Designing a minibinder against a Nocardiopsis transcriptional regulator

The target is a transcriptional regulator with an XRE-family helix-turn-helix domain, from Nocardiopsis composta.

Target sequence: MANYPDFLQALNELRFQNDLSQRELVRRDTTGKLTRSTVGAVLRGERSATLAMVVAYVRACGVSELAVNAWESAWERLAYPHMLHQHYLRWLGMKRRECAERMRLEEARYGRPAGRWWARELRRCPSDREGPGSVGTGPRR

The starting design is a helical minibinder of 65 residues: MEEEEKKQELMDFVKENMKNIREAKKTNPARARRFKRGLKKYLKKLIKLLGAEQDAKELLKKIDS

Folding the sequences together gives this model.
């Protein structure tokens, strides 16, 4: 396992190796942490795999407690950094939208973008690979 | 308000990760320390992004206690 997609693939393969449908896996879960919709969304990468869900998932597959500990370590190495980074990217996106809106309002009021600091801030936020988004509107407009 | 929803999402996110730290501390203190370090690094990075967001600073203090 080298990355988060491989970790999700390994969870799916563990279920297959034990002849379990997602529905059967949820039925075996004694903790109540698993639902069919949640398991499906996590395996498709649409939702973050929490540690509690991974532990419930692998226990429902019938693994030993030693194997549970190994799965916890894999989650820590592969899923935890991914989850933290994705959460950060969501905040970054919100901040970039706020900056862009503030610059539009200042241009509407004063006729020009505020300060070079603001333009630098927008360039440093990731957006479509290059970081710099639109820096104000067009100066001739 | 979207900003209030986002702050609640942050609080919920940190609560879940602190639960992981507390549970790990019972059986694997080294893992608990690694979870704590990762969460602190994330919050410090978020504080730099948001310009000293008060809620993030309070959460960072709570993690250290």
């Amino acid at each position: 396992m080298a990355n988060y997609p491989d970790f999700l693939q390994a969870l799916n393969e563990l279920r297959f190796q034990n002849d379990l449908s997602q529905r059967e896996l949820v039925r075996r879960d004694t903790t109540g942490k698993l639902t069919r919709s949640t398991v499906g969304a996590v395996l498709r990468g649409e939702r973050s795999a929490t540690l509690a869900m991974v532990v419930a998932y692998v226990r429902a597959c019938g693994v030993s407690e030693l194997a549970v500990n190994a799965w916890e370590s894999a989650w820590e190495r592969l899923a935890y950094p991914h989850m933290l980074h994705q959460h950060y990217l969501r905040w970054l996106g919100m901040k970039r939208r706020e900056c862009a809106e503030r610059m539009r309002l200042e241009e509407a009021r004063y006729g020009r973008p505020a300060g070079r600091w603001w333009a630098r801030e927008l360039r440093r936020c990731p957006s479509d690979r290059e970081g710099p988004g639109s820096v104000g509107t067009g100066p001739r407009r | 308000m979207e900003e209030e929803e986002k702050k609640q999402e942050l609080m919920d996110f940190v609560k879940e990760n602190m639960k992981n730290i507390r549970e790990a501390k019972k059986t694997n203190p080294a893992r608990a320390r690694r979870f704590k370090r990762g969460l602190k690094k994330y919050l410090k990075k978020l504080i730099k992004l948001l310009g000293a967001e008060q809620d993030a600073k309070e959460l960072l203090k709570k993690i250290d206690s």

The site is mostly helical. It runs from the target's Leu51 and acidic Glu72 and Glu76 to a ring-rich stretch around Tyr80, His87, Tyr88 and Trp91, and the binder meets it with its first two helices. All structures and binding outcomes here are predicted by computer; none is measured. Each round makes substitutions in the parent sequence, the best design up to that point.

Round 1. L10M and L46W replace leucines in the binder's first and second helices that pack against target Trp91. The variant's predicted affinity decreases sharply, and the parent is kept. The new side chains still touch Trp91, but binder Leu49 loses target Leu92. A bulky tryptophan may crowd this patch, although the effects of the two substitutions cannot be separated.

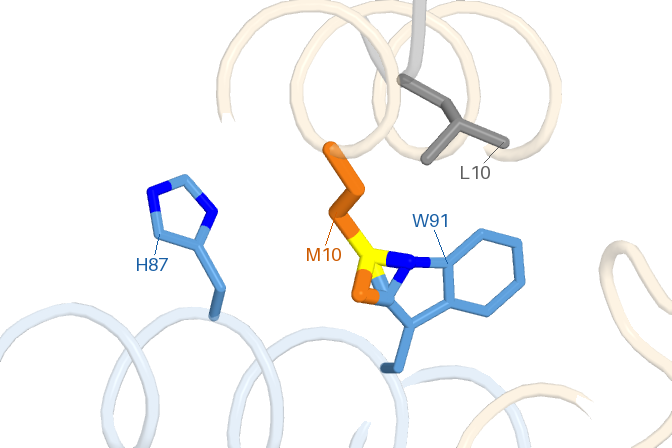
L10M beside target His87 and Trp91, with the old side chain in gray, the new one in orange and target residues in blue. Dashes in these pictures mark polar contacts in a single prediction; a bond that most other predictions lack is treated as absent in the text.

Round 2. E9A shortens a first-helix glutamate that grazes target His87 and Arg90, while K45V replaces a second-helix lysine resting on target Tyr88. Where these are made, modelled affinity falls steeply, and neither is kept. Binder Ala9 makes a backbone hydrogen bond to His87, and binder Val45 touches target Pro132 instead of Tyr88. Uncovering the tyrosine ring may contribute to the loss.

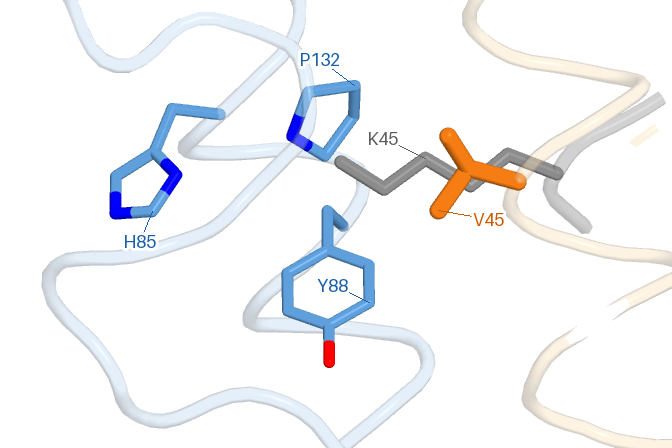
K45V with target His85, Tyr88 and Pro132.

Round 3. E9R reverses the charge of that same binder glutamate, at the fringe of target His87 and Arg90. The prediction for E9R is a neutral change, so the parent stands. The arginine finds no lasting contact, suggesting that this position contributes little in the starting design.

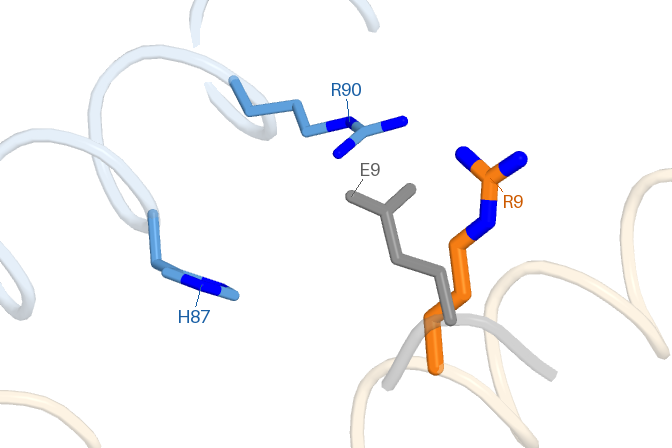
E9R near target His87 and Arg90.

Round 4. N20I replaces a first-helix asparagine touching target Leu51. Y42I replaces a second-helix tyrosine that lies against target Leu84, His87 and Tyr88 and hydrogen-bonds to His87. Once they are introduced, the design is predicted to be a far weaker binder and is set aside. No reliable bound arrangement emerges, so contacts cannot explain the result. Isoleucine offers neither a flat ring nor a polar group, and either substitution could be responsible.

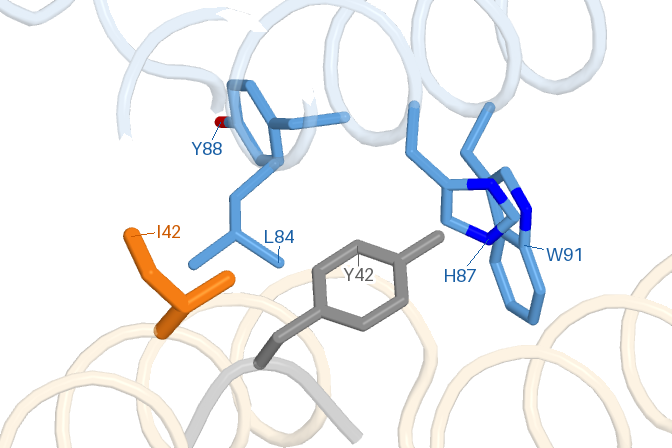
Y42I with target Leu84, His87, Tyr88 and Trp91.

Round 5. F35L changes a second-helix phenylalanine that packs against target Leu51, Trp75, Glu76 and Tyr80. The predicted affinity conferred by F35L exceeds that of the parent, and the variant becomes the new parent sequence. Leucine keeps the packing on Trp75 and Tyr80 and a backbone hydrogen bond to Tyr80. Elsewhere, binder Glu9 now hydrogen-bonds to target His87, and binder Met1 reaches target Met94. The smaller hydrophobic side chain probably lets the helices settle more comfortably on the target.

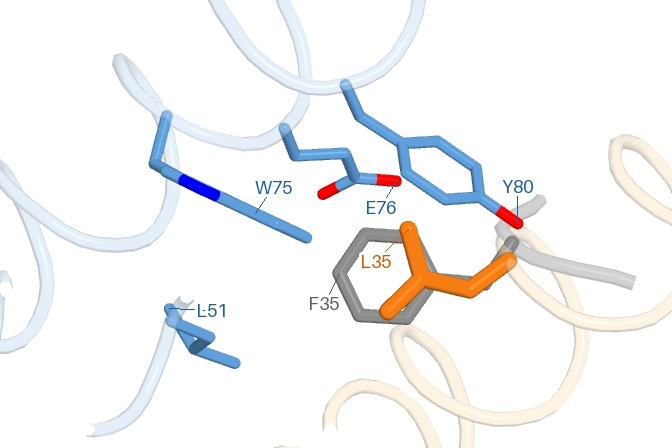
F35L among target Leu51, Trp75, Glu76 and Tyr80.

Round 6. Y42H changes the binder ring that packs on target Leu84, His87 and Tyr88 and hydrogen-bonds to His87 and the Tyr88 backbone. The variant's computed affinity is about maintained, and the parent keeps its tyrosine. Histidine preserves the packing and the bond to His87, though not the backbone bond. A flat, polar ring appears sufficient here.

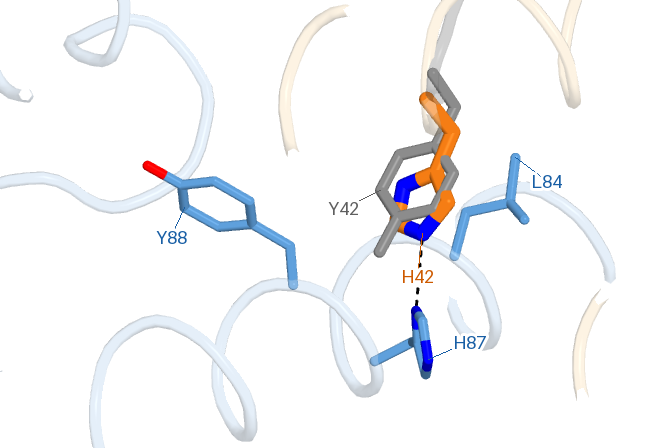
Y42H against target Leu84, His87 and Tyr88.

Round 7. K6M replaces a first-helix lysine that packs on target Trp91 and forms a salt bridge with target Glu98. D55F changes a third-helix aspartate with no stable target contact. Where these are made, predicted affinity climbs, and both join F35L in the parent sequence. Binder Met6 stays on Trp91 without the salt bridge, the backbone of binder Met1 bonds to Glu98, and binder Leu50 reaches target Lys95. Uncharged methionine may suit the tryptophan face better. Binder Phe55 remains off the interface but could act through the fold, so neither substitution can be credited alone.

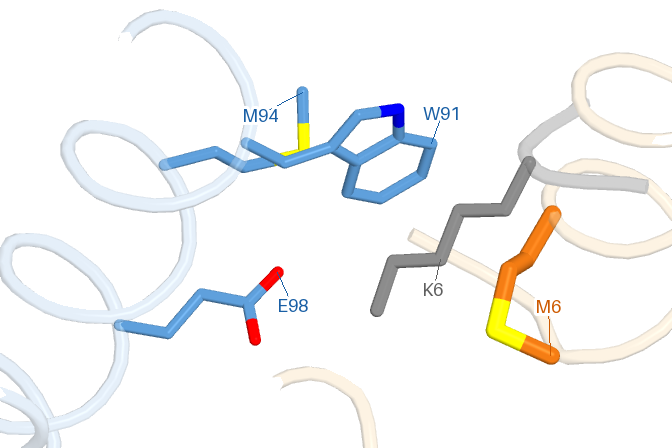
K6M near target Trp91, Met94 and Glu98.

Round 8. R31H replaces a second-helix arginine that forms salt bridges with target Glu72 and Glu76 and a hydrogen bond with target Ser73. In the prediction R31H is a setback, and it is dropped. Histidine still touches the glutamates and hydrogen-bonds to Glu76, but the salt bridges and the Ser73 bond disappear. Being shorter and mostly uncharged, it probably complements this acidic patch less well.

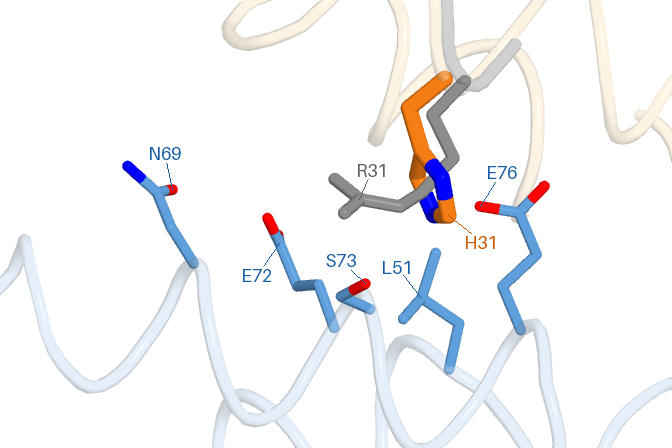
R31H with target Asn69, Glu72, Ser73 and Glu76.

Round 9. L35R puts a charge in place of the binder leucine lying against target Trp75, Glu76 and Tyr80. Once it is introduced, the design is expected to bind much more weakly, and leucine stays. Arginine gains salt bridges with target Glu72 and Glu76, but the binder shifts, and its Met1 leaves target Trp91, Met94 and Glu98. New ion pairs apparently cannot pay for a long, charged side chain where a compact hydrophobic one fits.

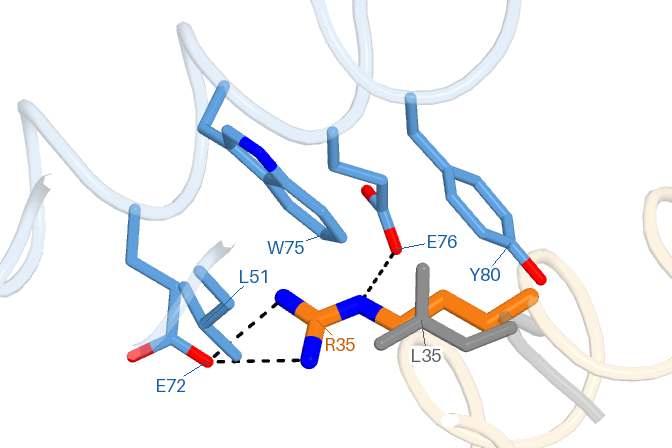
L35R among target Glu72, Trp75, Glu76 and Tyr80.

Round 10. L35F restores phenylalanine at the binder position facing target Trp75, Glu76 and Tyr80, and L50F enlarges a second-helix leucine that packs on target Trp91 and Lys95. The modelled affinity of the pair trails far behind that of the parent, which is retained. The binder moves on the target, its Phe35 regains target Leu51, and its Phe50 touches Lys95 but not Trp91. Round 5 suggests that undoing F35L accounts for at least some of the loss.

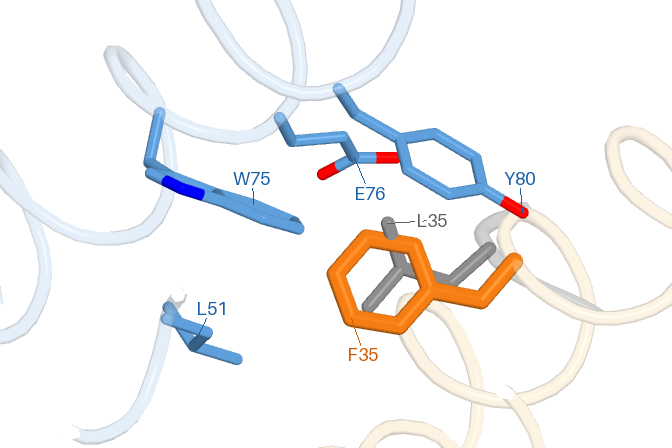
L35F with target Leu51, Trp75, Glu76 and Tyr80.

Round 11. E23Q neutralizes a first-helix glutamate that packs against target Leu51 and Ala52, and K48P replaces a second-helix lysine with no persistent target contact. The variant's predicted affinity decreases, and it is not carried forward. Binder Gln23 keeps the same packing, and binder Pro48 stays clear of the target. Proline lacks the backbone NH that a helix needs, making it a plausible cause, though it is not tested alone.

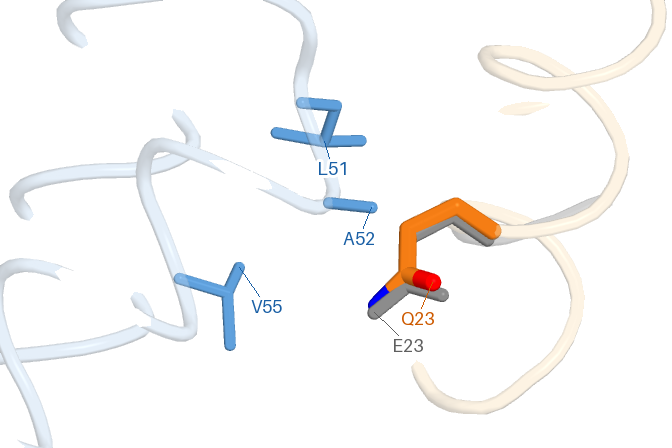
E23Q beside target Leu51, Ala52 and Val55.

Round 12. E23D shortens the binder glutamate on target Leu51 and Ala52, while L50A trims the binder leucine on target Trp91 and Lys95. Where both are made, computed affinity drops a long way, and the parent is unchanged. Neither new side chain holds on to the target, and the binder changes position. Lost reach at opposite ends of the interface is a likely reason, with each substitution's share unresolved.

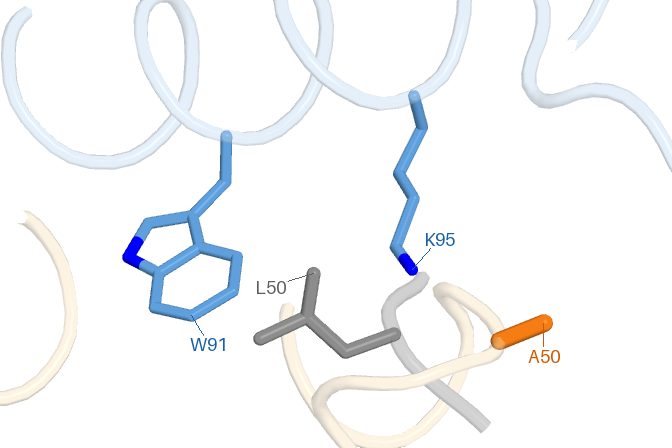
L50A near target Trp91 and Lys95.

Round 13. E9N replaces the binder glutamate that now packs against and hydrogen-bonds to target His87 and Trp91. R31K replaces the binder arginine engaging target Glu72, Ser73 and Glu76. The predicted result is a setback, and both are discarded. Asparagine keeps the hydrogen bonds but stops packing on His87. Lysine keeps the salt bridge to Glu76 but loses that to Glu72, along with the Ser73 bond. Arginine's broad guanidinium group may span the patch better, although E9N could also contribute.

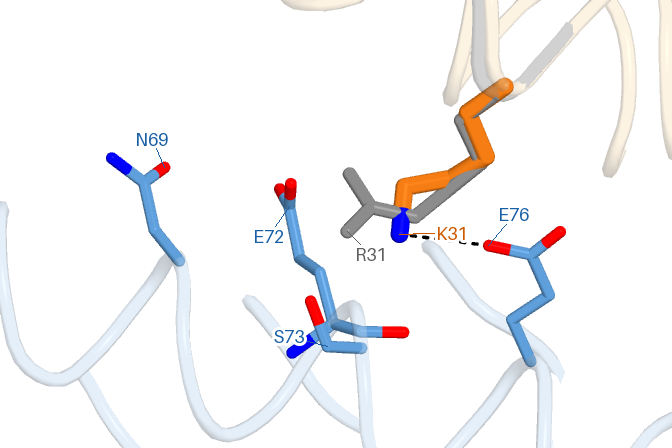
R31K with target Asn69, Glu72, Ser73 and Glu76.

Round 14. L50F, on its own, enlarges the binder leucine against target Trp91 and Lys95. Once it is introduced, the design becomes a weaker binder in the model, and the parent stands. The ring keeps those neighbours and adds target Tyr88, Leu92 and Pro126, yet binder Met1 loses its hold on target Trp91, Met94 and Glu98. The extra bulk seems to gain local packing at the expense of the binder's N-terminus.

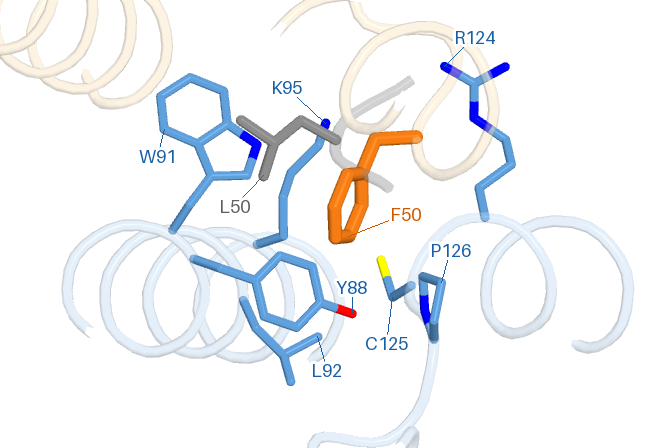
L50F with target Tyr88, Trp91, Leu92, Lys95 and Pro126, with the old binder superimposed on the new pose.

Round 15. F13L changes a first-helix phenylalanine that packs on target Leu84 and His87. The expected affinity conferred by F13L trails that of the parent, so phenylalanine stays. Leucine touches the same residues and also target Met83, while binder Met1 again loses its contacts. A flat ring may fit against His87 better than a branched chain, though the local contacts alone do not explain the decline.

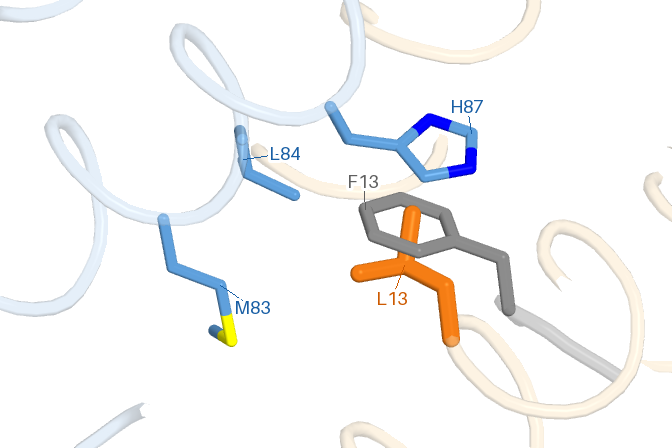
F13L beside target Met83, Leu84 and His87.

Round 16. E23D, made singly, removes a methylene from the binder glutamate touching target Leu51 and Ala52. The variant's predicted affinity decreases greatly, and it is rejected. Aspartate makes no lasting contact, the binder shifts, and its Met1 comes away from the target. With charge unchanged, the likely causes are shorter reach and aspartate's lower helix propensity. This substitution could by itself explain the large loss in round 12.

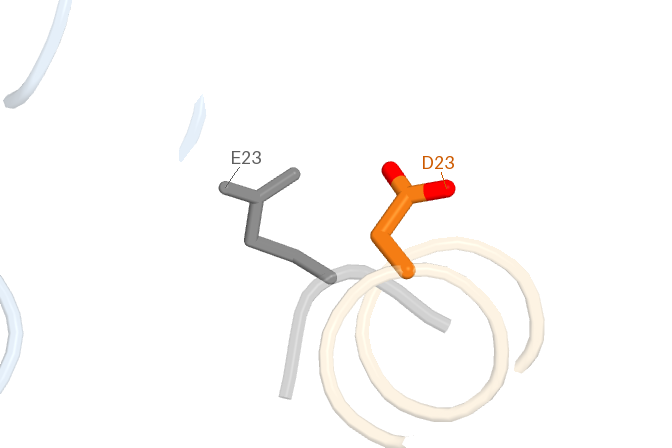
E23D, with the old binder superimposed on the new pose and no target residue near enough to draw.

Round 17. K45Y puts a ring in place of the binder lysine lying along target Tyr88. Where it is made, modelled affinity slips, and lysine is retained. The tyrosine packs on target Gly131 and Pro132 instead, and binder Tyr42 loses its hydrogen bond to the backbone of target Leu84. Like valine in round 2, it trades Tyr88 for Pro132, suggesting that lysine's flexible chain is the better partner for Tyr88.

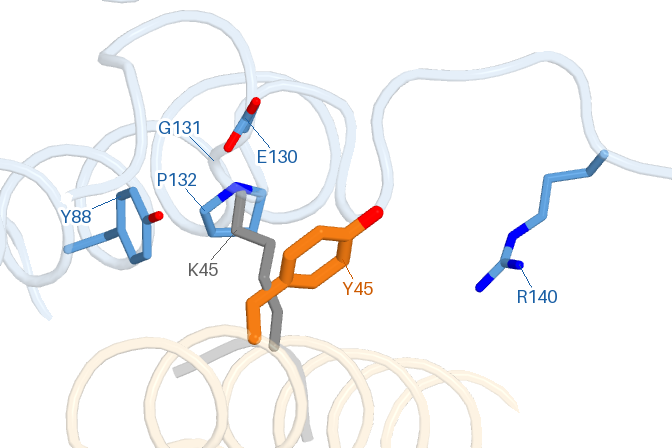
K45Y with target Tyr88, Gly131 and Pro132.

Round 18. L50M substitutes an unbranched side chain for the binder leucine on target Trp91 and Lys95. The prediction for L50M is a setback, and leucine remains. Methionine keeps Trp91 but not Lys95, and binder Met1 loses its backbone bond to target Glu98. Taken with the phenylalanine and alanine variants, this suggests that the position depends on leucine's size and shape as well as its hydrophobicity.

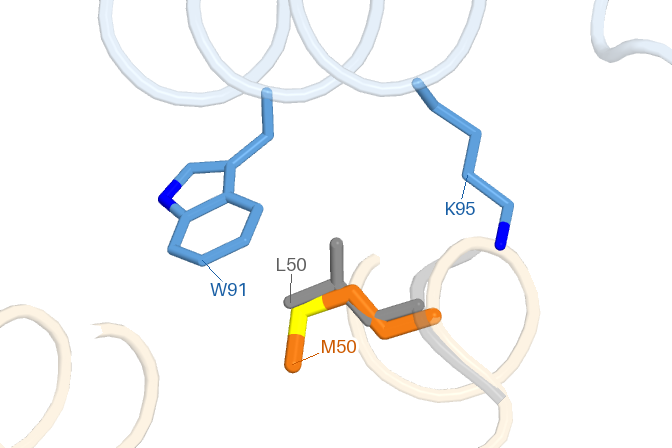
L50M near target Trp91 and Lys95.

The best design overall is that of round 7, carrying K6M, F35L and D55F. It is predicted to bind far better than the starting design, with a confidently modelled interface.

Final sequence: MEEEEMKQELMDFVKENMKNIREAKKTNPARARRLKRGLKKYLKKLIKLLGAEQFAKELLKKIDS

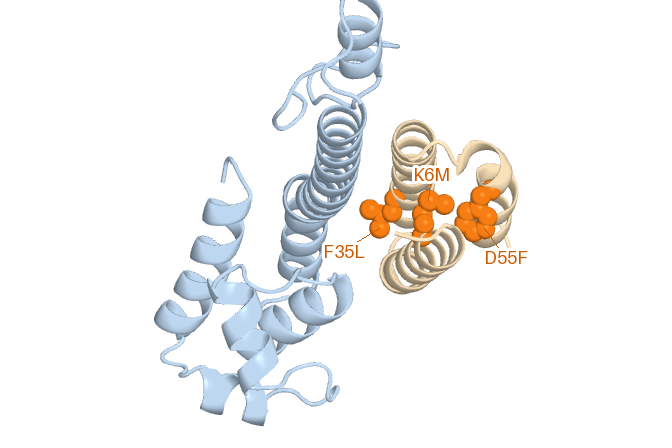
The final complex, with the target in pale blue, the binder in pale orange and side chains that differ from the start as orange spheres.

For this target, the predictions favor a close-fitting hydrophobic surface with a few well-placed polar groups. Around target Trp91, they favor the binder's Met1, Met6, Leu46, Leu49 and Leu50, though only position 50 is varied alone, and Met6 arrives together with the distant Phe55. Along target Leu84, His87 and Tyr88, they favor phenylalanine at binder position 13, tyrosine or histidine at 42, and lysine at 45. At the other end, they favor binder Leu35 against target Trp75 and Tyr80, binder Arg31 across target Glu72 and Glu76, and a side chain of glutamate's length at binder position 23 to reach target Leu51 and Ala52.

The predictions argue against bulk or positive charge at binder position 35, phenylalanine or methionine at 50, aspartate at 23 and histidine at 31. Proline within the second helix is also suspect. Added contacts are no guarantee of better predicted binding: several substitutions gain neighbours locally while the binder's N-terminus comes loose, so each is best judged across the whole interface.